The target was a lipocalin-like protein from Flavobacterium: MKKLRFLTFIVLLFASCNSNENPPIAEPLTFEPSLLLKTWTYDTVLLQGNLYLYDHNPDCFKDYFTYRNNEGQMYQYDEIYFTNTYCSGNQSILTWEPAGDHINFYFGTVIVDEYKVISLTEKLFTFAIDRDIDNDGKKEHLIITAIPYDIFNSSKIKDKKNQKLKTFPVKLNF

The starting design was a 74-residue minibinder: MDSKRSDRKEQELRRYYEQMPYKLKALFNSFRRALSKAKKQGNDGTKEELVKEFIKEIREEIEDFLDHLEEFLQ

Backbone model:
């Protein structure tokens, strides 16, 4: 017997809300969520007006993340990052939901993160986050740009565009 | 043709047994990332809720695995 009670319970609650009756008015989205449905890699980090390259492990694949919303992977968000020690991918999986100008991230039913969408096109995803990146108790405002990533064809295109920028001095490990 | 059917059942069980450590590792990694994301956003008060969600998800994953083992014995 398949155990979909967790997801079925959530889906049944939304379906039971019956959109044909006087439903709450949802705030419209400011971006097209279908454009997210691909694999992305991080490119740059902007902090306090200074632009940096994202700190990928140069001996490994780039850190990447994927938004999914298809059969078997409804609202699934995968992130994979590589450490210097073994160059093995560390996968983590969350649930995502677009809301207004934000993307919310959940572990189960608990919201754990949110990105404010600044720009989203077929080739560019720019978002803002506020994070305590150095564990000093103060949040930094970061603007992050991501680009599409084809892990099967990861030729050396980026080296020529951004080789003069400094690498961001803190590994973000989103 | 009957031996092929028995071979398929054994391959299905082996797949579940071999996949389970990786599914649990991904779940532990996802929980650690959720805690880290919540802390970095200043939402330390969600730790108890995240622990409850983790317990629920790991219990369901183990129960699903056990159900597949029991179905194999049928």
């Amino acid at each position: 017997m398949k155990k979909l009670r967790f997801l079925t319970f959530i889906v049944l609650l939304f379906a039971s809300c019956n959109s044909n009756e006087n439903p709450p008015i949802a705030e419209p989205l400011t971006f097209e969520p279908s454009l997210l449905l691909k694999t992305w890699t991080y490119d740059t980090v902007l902090l306090q007006g200074n632009l940096y390259l994202y700190d990928h492990n140069p001996d490994c694949f780039k850190d990447y993340f994927t938004y999914r919303n298809n059969e078997g992977q409804m609202y699934q968000y995968d992130e994979i990052y590589f450490t210097n020690t073994y160059c093995s991918g560390n996968q983590s999986i969350l649930t995502w939901e677009p809301a207004g100008d934000h993307i919310n991230f959940y572990f189960g039913t608990v919201i754990v993160d949110e990105y404010k969408v600044i720009s989203l096109t077929e080739k560019l995803f720019t978002f803002a986050i506020d994070r305590d990146i150095d564990n000093d108790g103060k949040k930094e405002h970061l603007i992050i740009t991501a680009i599409p990533y084809d892990i099967f064809n990861s030729s050396k295109i980026k080296d020529k565009k951004n080789q003069k920028l400094k690498t961001f001095p803190v590994k973000l490990n989103f | 043709m009957d031996s092929k059917r028995s071979d398929r059942k054994e391959q299905e069980l082996r797949r579940y047994y071999e996949q389970m450590p990786y599914k649990l590792k991904a779940l532990f990694n996802s929980f650690r990332r959720a805690l880290s994301k919540a802390k970095k956003q200043g939402n330390d008060g969600t730790k108890e809720e995240l622990v409850k969600e983790f317990i629920k998800e790991i219990r369901e994953e183990i129960e699903d695995f056990l159900d597949h083992l029991e179905e194999f014995l049928q």

The binder laid two helices across the target's strands and adjoining loops. Binder residues L27, F31, A34, L50 and F54 gathered around the target's F107, which formed a hydrophobic patch with V110 and V112. Next door, the target's acidic E79 and D113 met basic side chains from the first helix.

All structures and effects on binding here were computed by a prediction model, not measured. Each mutant was built on, and compared with, the best design so far, called the template.

## E63H

The first mutation put histidine in place of E63, a second-helix residue with no steady target contact. Predicted binding came out about level with the template. H63 found no lasting partner either, and although the binder's R33 gained a hydrogen bond to the target's Y81, the starting design remained the template.

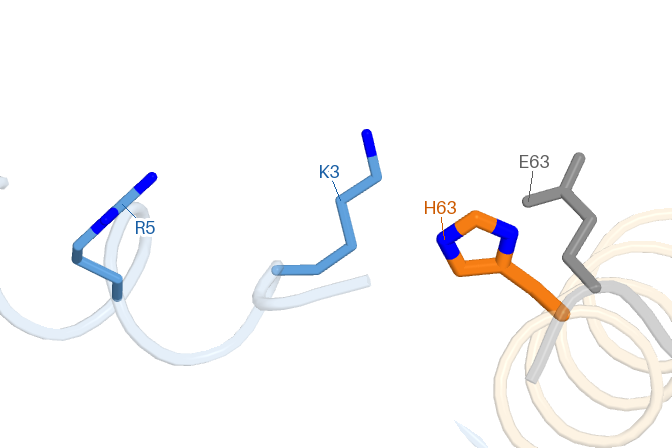
E63H near target K3 and R5, with the old side chain gray, the new one orange and target residues blue. Each close-up shows one of several predicted models, with close polar atoms joined by dashes; the discussion ignores those that don't recur across predictions.

## E63Y

The same glutamate next became tyrosine. With E63Y, the binder was expected to hold the target much as before. The larger ring also made no steady contact, suggesting that this position had little say in the interface, and E63 stayed.

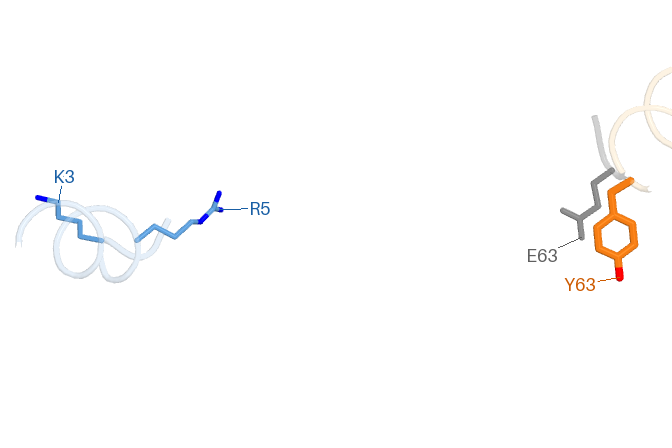
E63Y with target K3 and R5.

## G42H

G42, in the loop between the binder's helices, only grazed the target's K139. G42H yielded a binder predicted to grip more firmly, and it became the template.

H42 hydrogen-bonded to the target's D132 and rested against D132, G137 and K139. Elsewhere, the binder's Q41 gained a hydrogen bond to the backbone of target V112, while R33 lost one to that of target F174. Histidine probably helped by reaching target loop residues that glycine, with no side chain, could not engage.

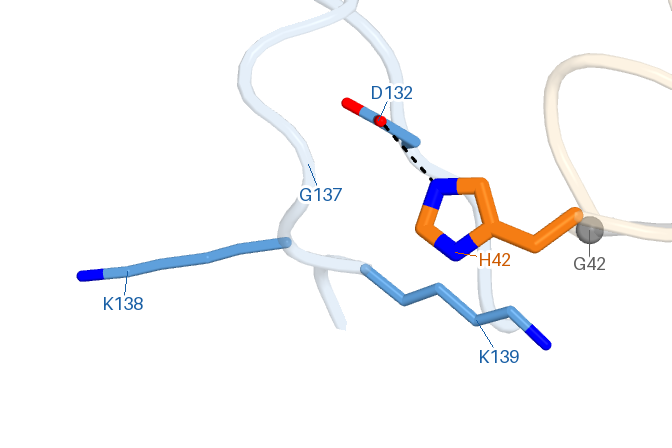
G42H with target D132, G137, K138 and K139.

## K23M

K23, on the first helix, had no stable contact with the target. On this prediction, K23M made binding far weaker. The model could no longer place the binder with confidence. The mutation removed a positive charge, but the contacts did not explain so large a loss.

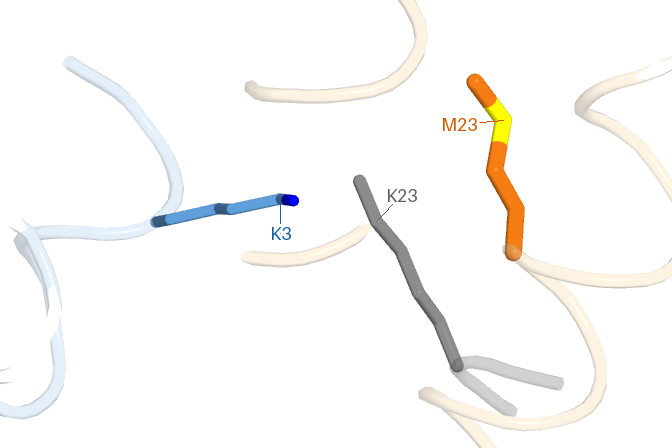
K23M laid onto the template's pose, with target K3.

## E53D

E53D shortened a second-helix side chain that lay against the target's F107, G108 and V110 and hydrogen-bonded to T109. Modelled binding deteriorated versus the template.

D53 still touched F107 and G108 and bonded to T109, now through that residue's backbone too, while the binder's S30 picked up contact with target I93. But D53 no longer reached V110. With the charge unchanged, glutamate's extra length was the likely advantage.

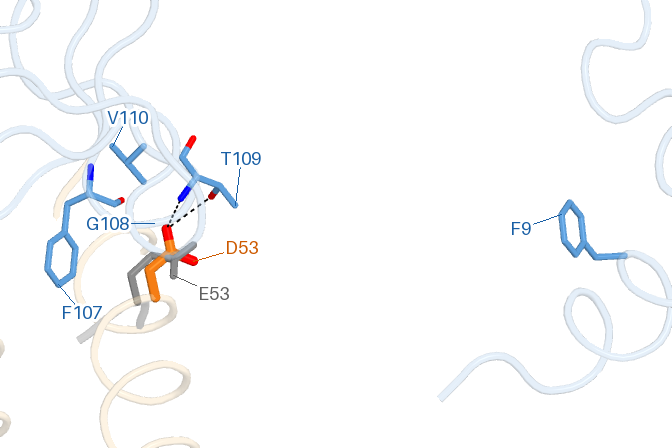
E53D with target F107, G108, T109 and V110.

## K37Y

K37, on the first helix, formed salt bridges with the target's E79 and D113 and leaned on L94 and V112. For the K37Y mutant, the computed result was a large loss of binding.

Y37 touched V112 and D113, but both salt bridges were gone. The binder's Q41 also traded its hydrogen bonds to target V112 and D113 for others to D130 and K139. A bulky, neutral ring was probably a poor substitute for a flexible positive charge between two carboxylates.

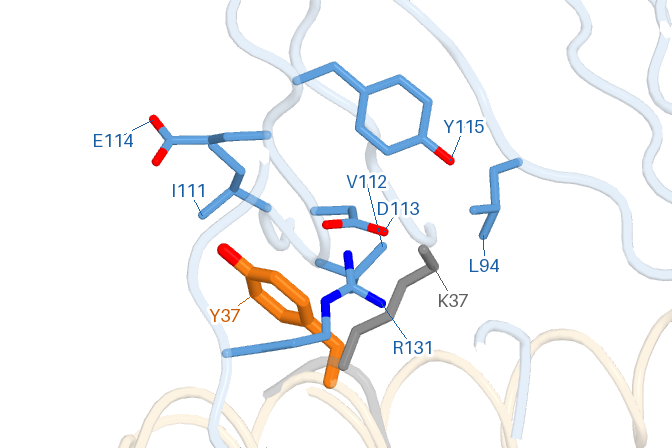
K37Y with target L94, V112, D113, Y115 and R131.

## H68W

H68 sat late in the second helix, without a steady partner on the target. With H68W, the binder was predicted to bind far less avidly, and no reliable pose emerged. Tryptophan is much bulkier than histidine, but nothing in the contacts accounted for the drop.

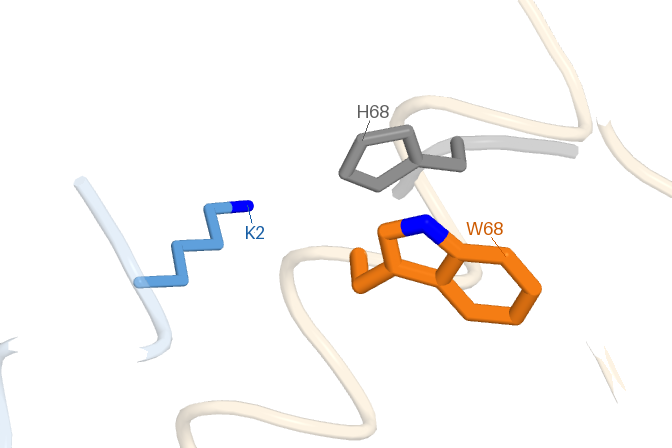
H68W laid onto the template's pose, with target K2.

## E10I+K23M+K40G

This mutant changed three first-helix residues. E10 and K23 had no lasting target contacts, whereas K40 lay against the target's R131 and hydrogen-bonded to the backbones of D132 and F174. E10I+K23M+K40G yielded a far looser predicted grip than the template's.

The binder's placement was again uncertain. K23M had done that alone and may have been enough here, so little could be learned about the other two mutations.

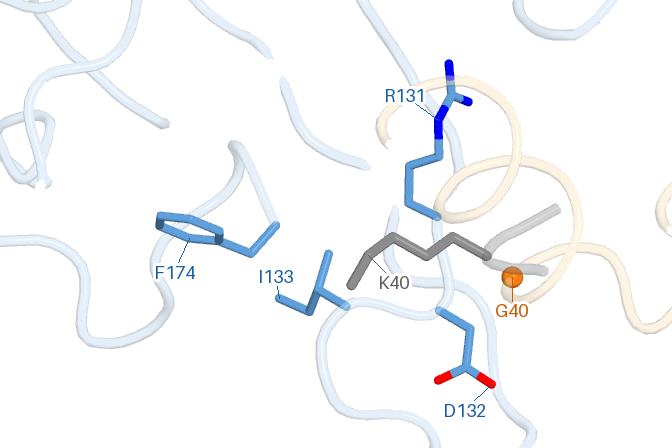
K40G in the triple mutant, laid onto the template's pose, with target R131, D132, I133 and F174.

## F31S

F31 was one of the first-helix residues pressed against the target's F107. By the model's estimate, F31S weakened binding. Serine still touched F107, while the binder's K40 lost contact with target R131. A small hydroxyl side chain presumably covered the hydrophobic F107 less well than another aromatic ring had.

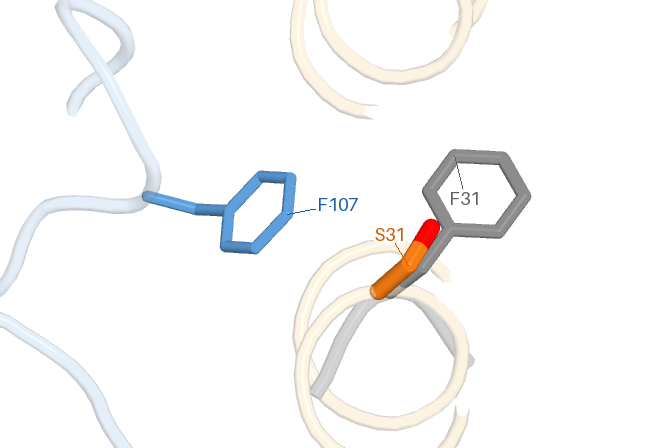
F31S with target F107.

## M20Y+K40G+E61L

Here K40G, which removed the side chain beside target R131, came with M20Y and E61L, one on each helix and both at positions without steady target contact. Predicted binding fell below the template's.

Y20 and L61 stayed out of the interface. G40 kept the backbone-to-backbone hydrogen bond with target D132, which needs no side chain, but lost R131 and F174, and the binder's Q41 lost its bond to target V112. Glycine also tends to destabilize helices, making K40G a plausible cause, though it was never tested alone.

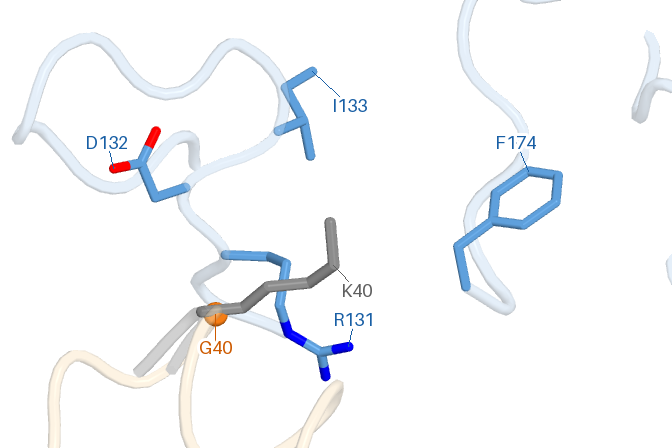
K40G with target R131, D132, I133 and F174.

## T46D

T46, early in the second helix, rested on the target's V110. For T46D, the binding prediction showed a loss relative to the template. D46 still met V110, and the binder's Q41 lost contact with target R131. A carboxylate is costly to shield from water, so it probably suited the valine less well than threonine did.

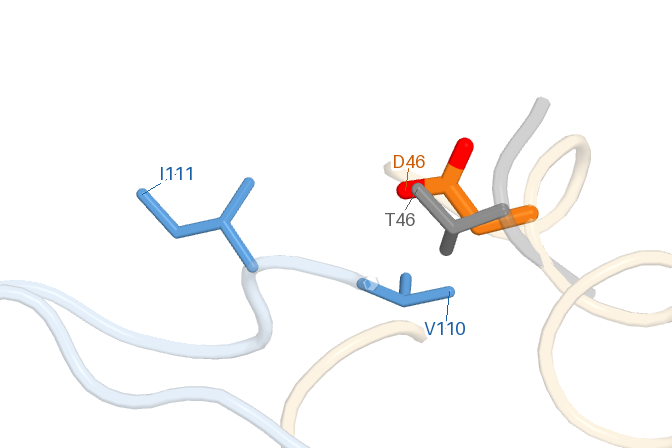
T46D with target V110 and I111.

## L50E

From the second helix, L50 spanned the target's F107, V110 and V112. With L50E, the binder was expected to bind much less avidly. The model settled on no trustworthy arrangement, leaving no new contacts to read. The likely trouble was a negative charge in the middle of the hydrophobic patch.

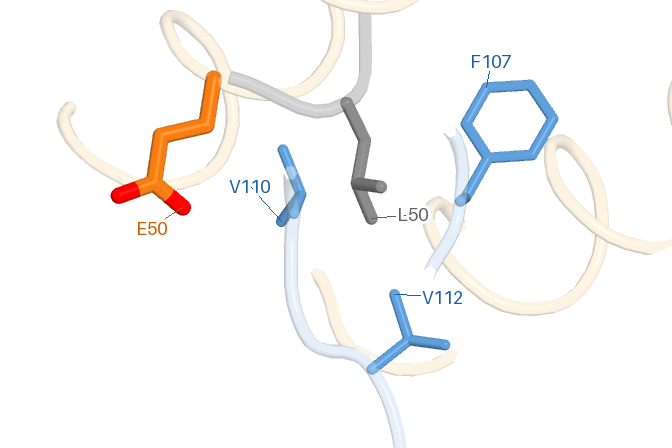
L50E laid onto the template's pose, with target F107, V110 and V112.

## A38L

A38, on the first helix, just brushed the target's V112. A38L gave a binder with a firmer modelled grip, and it joined G42H in the template.

L38 nestled against V112, probably filling space that alanine had left open. Other contacts shifted: the binder's R33 and K37 gained hydrogen bonds to the backbone of target F174, while K37 let go of target V112, L50 left target V110, and N29 lost a bond to target S92.

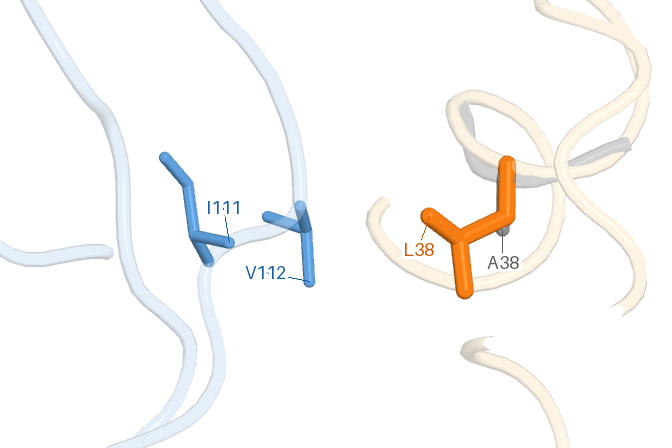
A38L with target I111 and V112.

## Q19E+K37R+E57I

In this template, K37 formed a salt bridge with the target's D113 and touched L94 and F174. Q19, earlier in the same helix, had no steady contact, and E57 on the second helix skimmed target F107 and G108. On this prediction, Q19E+K37R+E57I made binding stronger, and all three mutations were carried forward.

R37 bridged both E79 and D113 on the target and hydrogen-bonded to Y115, although, like the lysine, it sat near the target's positive R131. I57 settled against F107, E19 made no steady contact, and the binder's R33 lost its hold on target F174. Arginine's broad charged group and isoleucine's hydrophobic surface could each have helped, but no mutant separated the three changes.

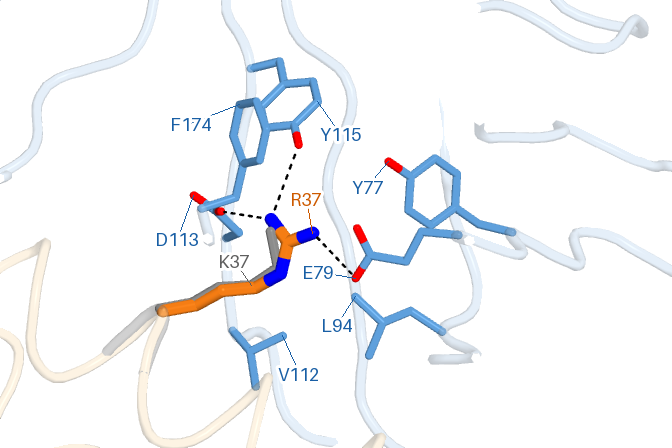
K37R with target E79, L94, D113, Y115 and F174.

## E53F

E53F put an aromatic ring where glutamate lay along target residues F107 to V110 and hydrogen-bonded to both the side chain and backbone of T109. Computed binding deteriorated versus the template. F53 kept contact with F107, G108 and V110 but lost T109. Together with E53D, this suggested that the position needed both reach and a hydrogen-bonding tip.

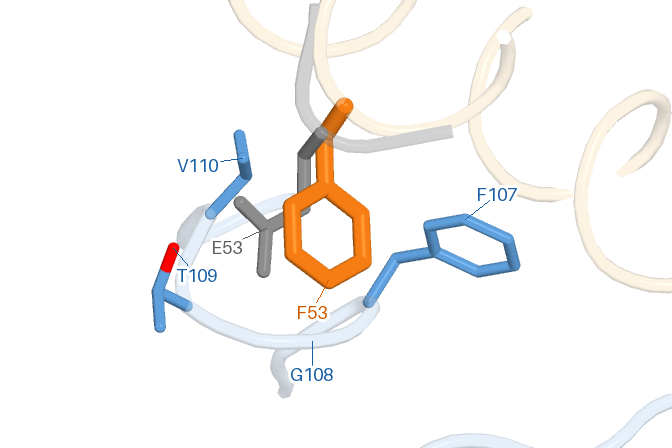
E53F with target F107, G108, T109 and V110.

## What this target wants

The best design, G42H+A38L+Q19E+K37R+E57I, had a confidently modelled interface and was predicted to bind far better than the start: MDSKRSDRKEQELRRYYEEMPYKLKALFNSFRRALSRLKKQHNDGTKEELVKEFIKIIREEIEDFLDHLEEFLQ

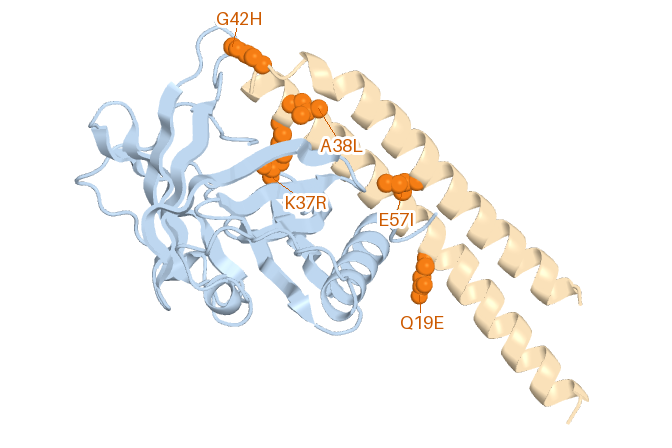
The final complex, with the target pale blue, the binder pale orange and side chains that differ from the start as orange spheres.

The predictions favored a hydrophobic cover over the target's F107 and V112, supplied by binder L27, F31, A34, L38, L50, F54 and I57. Leucine did better than alanine at 38, whereas serine at 31 and acidic residues at 46 and especially 50 were disfavored.

Around that cover, they favored matched polar groups. Binder positions 33 and 37 carried long, positive side chains toward the target's acidic E79 and D113, backed by Q41's hydrogen bonds. Along the target's loops, the preferred binder residues were glutamate at 53 for T109, histidine at 42 for D132 and possibly lysine at 40 beside R131.

The changes to avoid, on these predictions, were putting charge against the hydrophobic patch, trading the positive charge at 37 for a ring, and shortening E53 or removing its polar tip. Lack of contact did not make a position safe to change: 63 tolerated both substitutions tried, but K23M and H68W each sharply reduced predicted binding.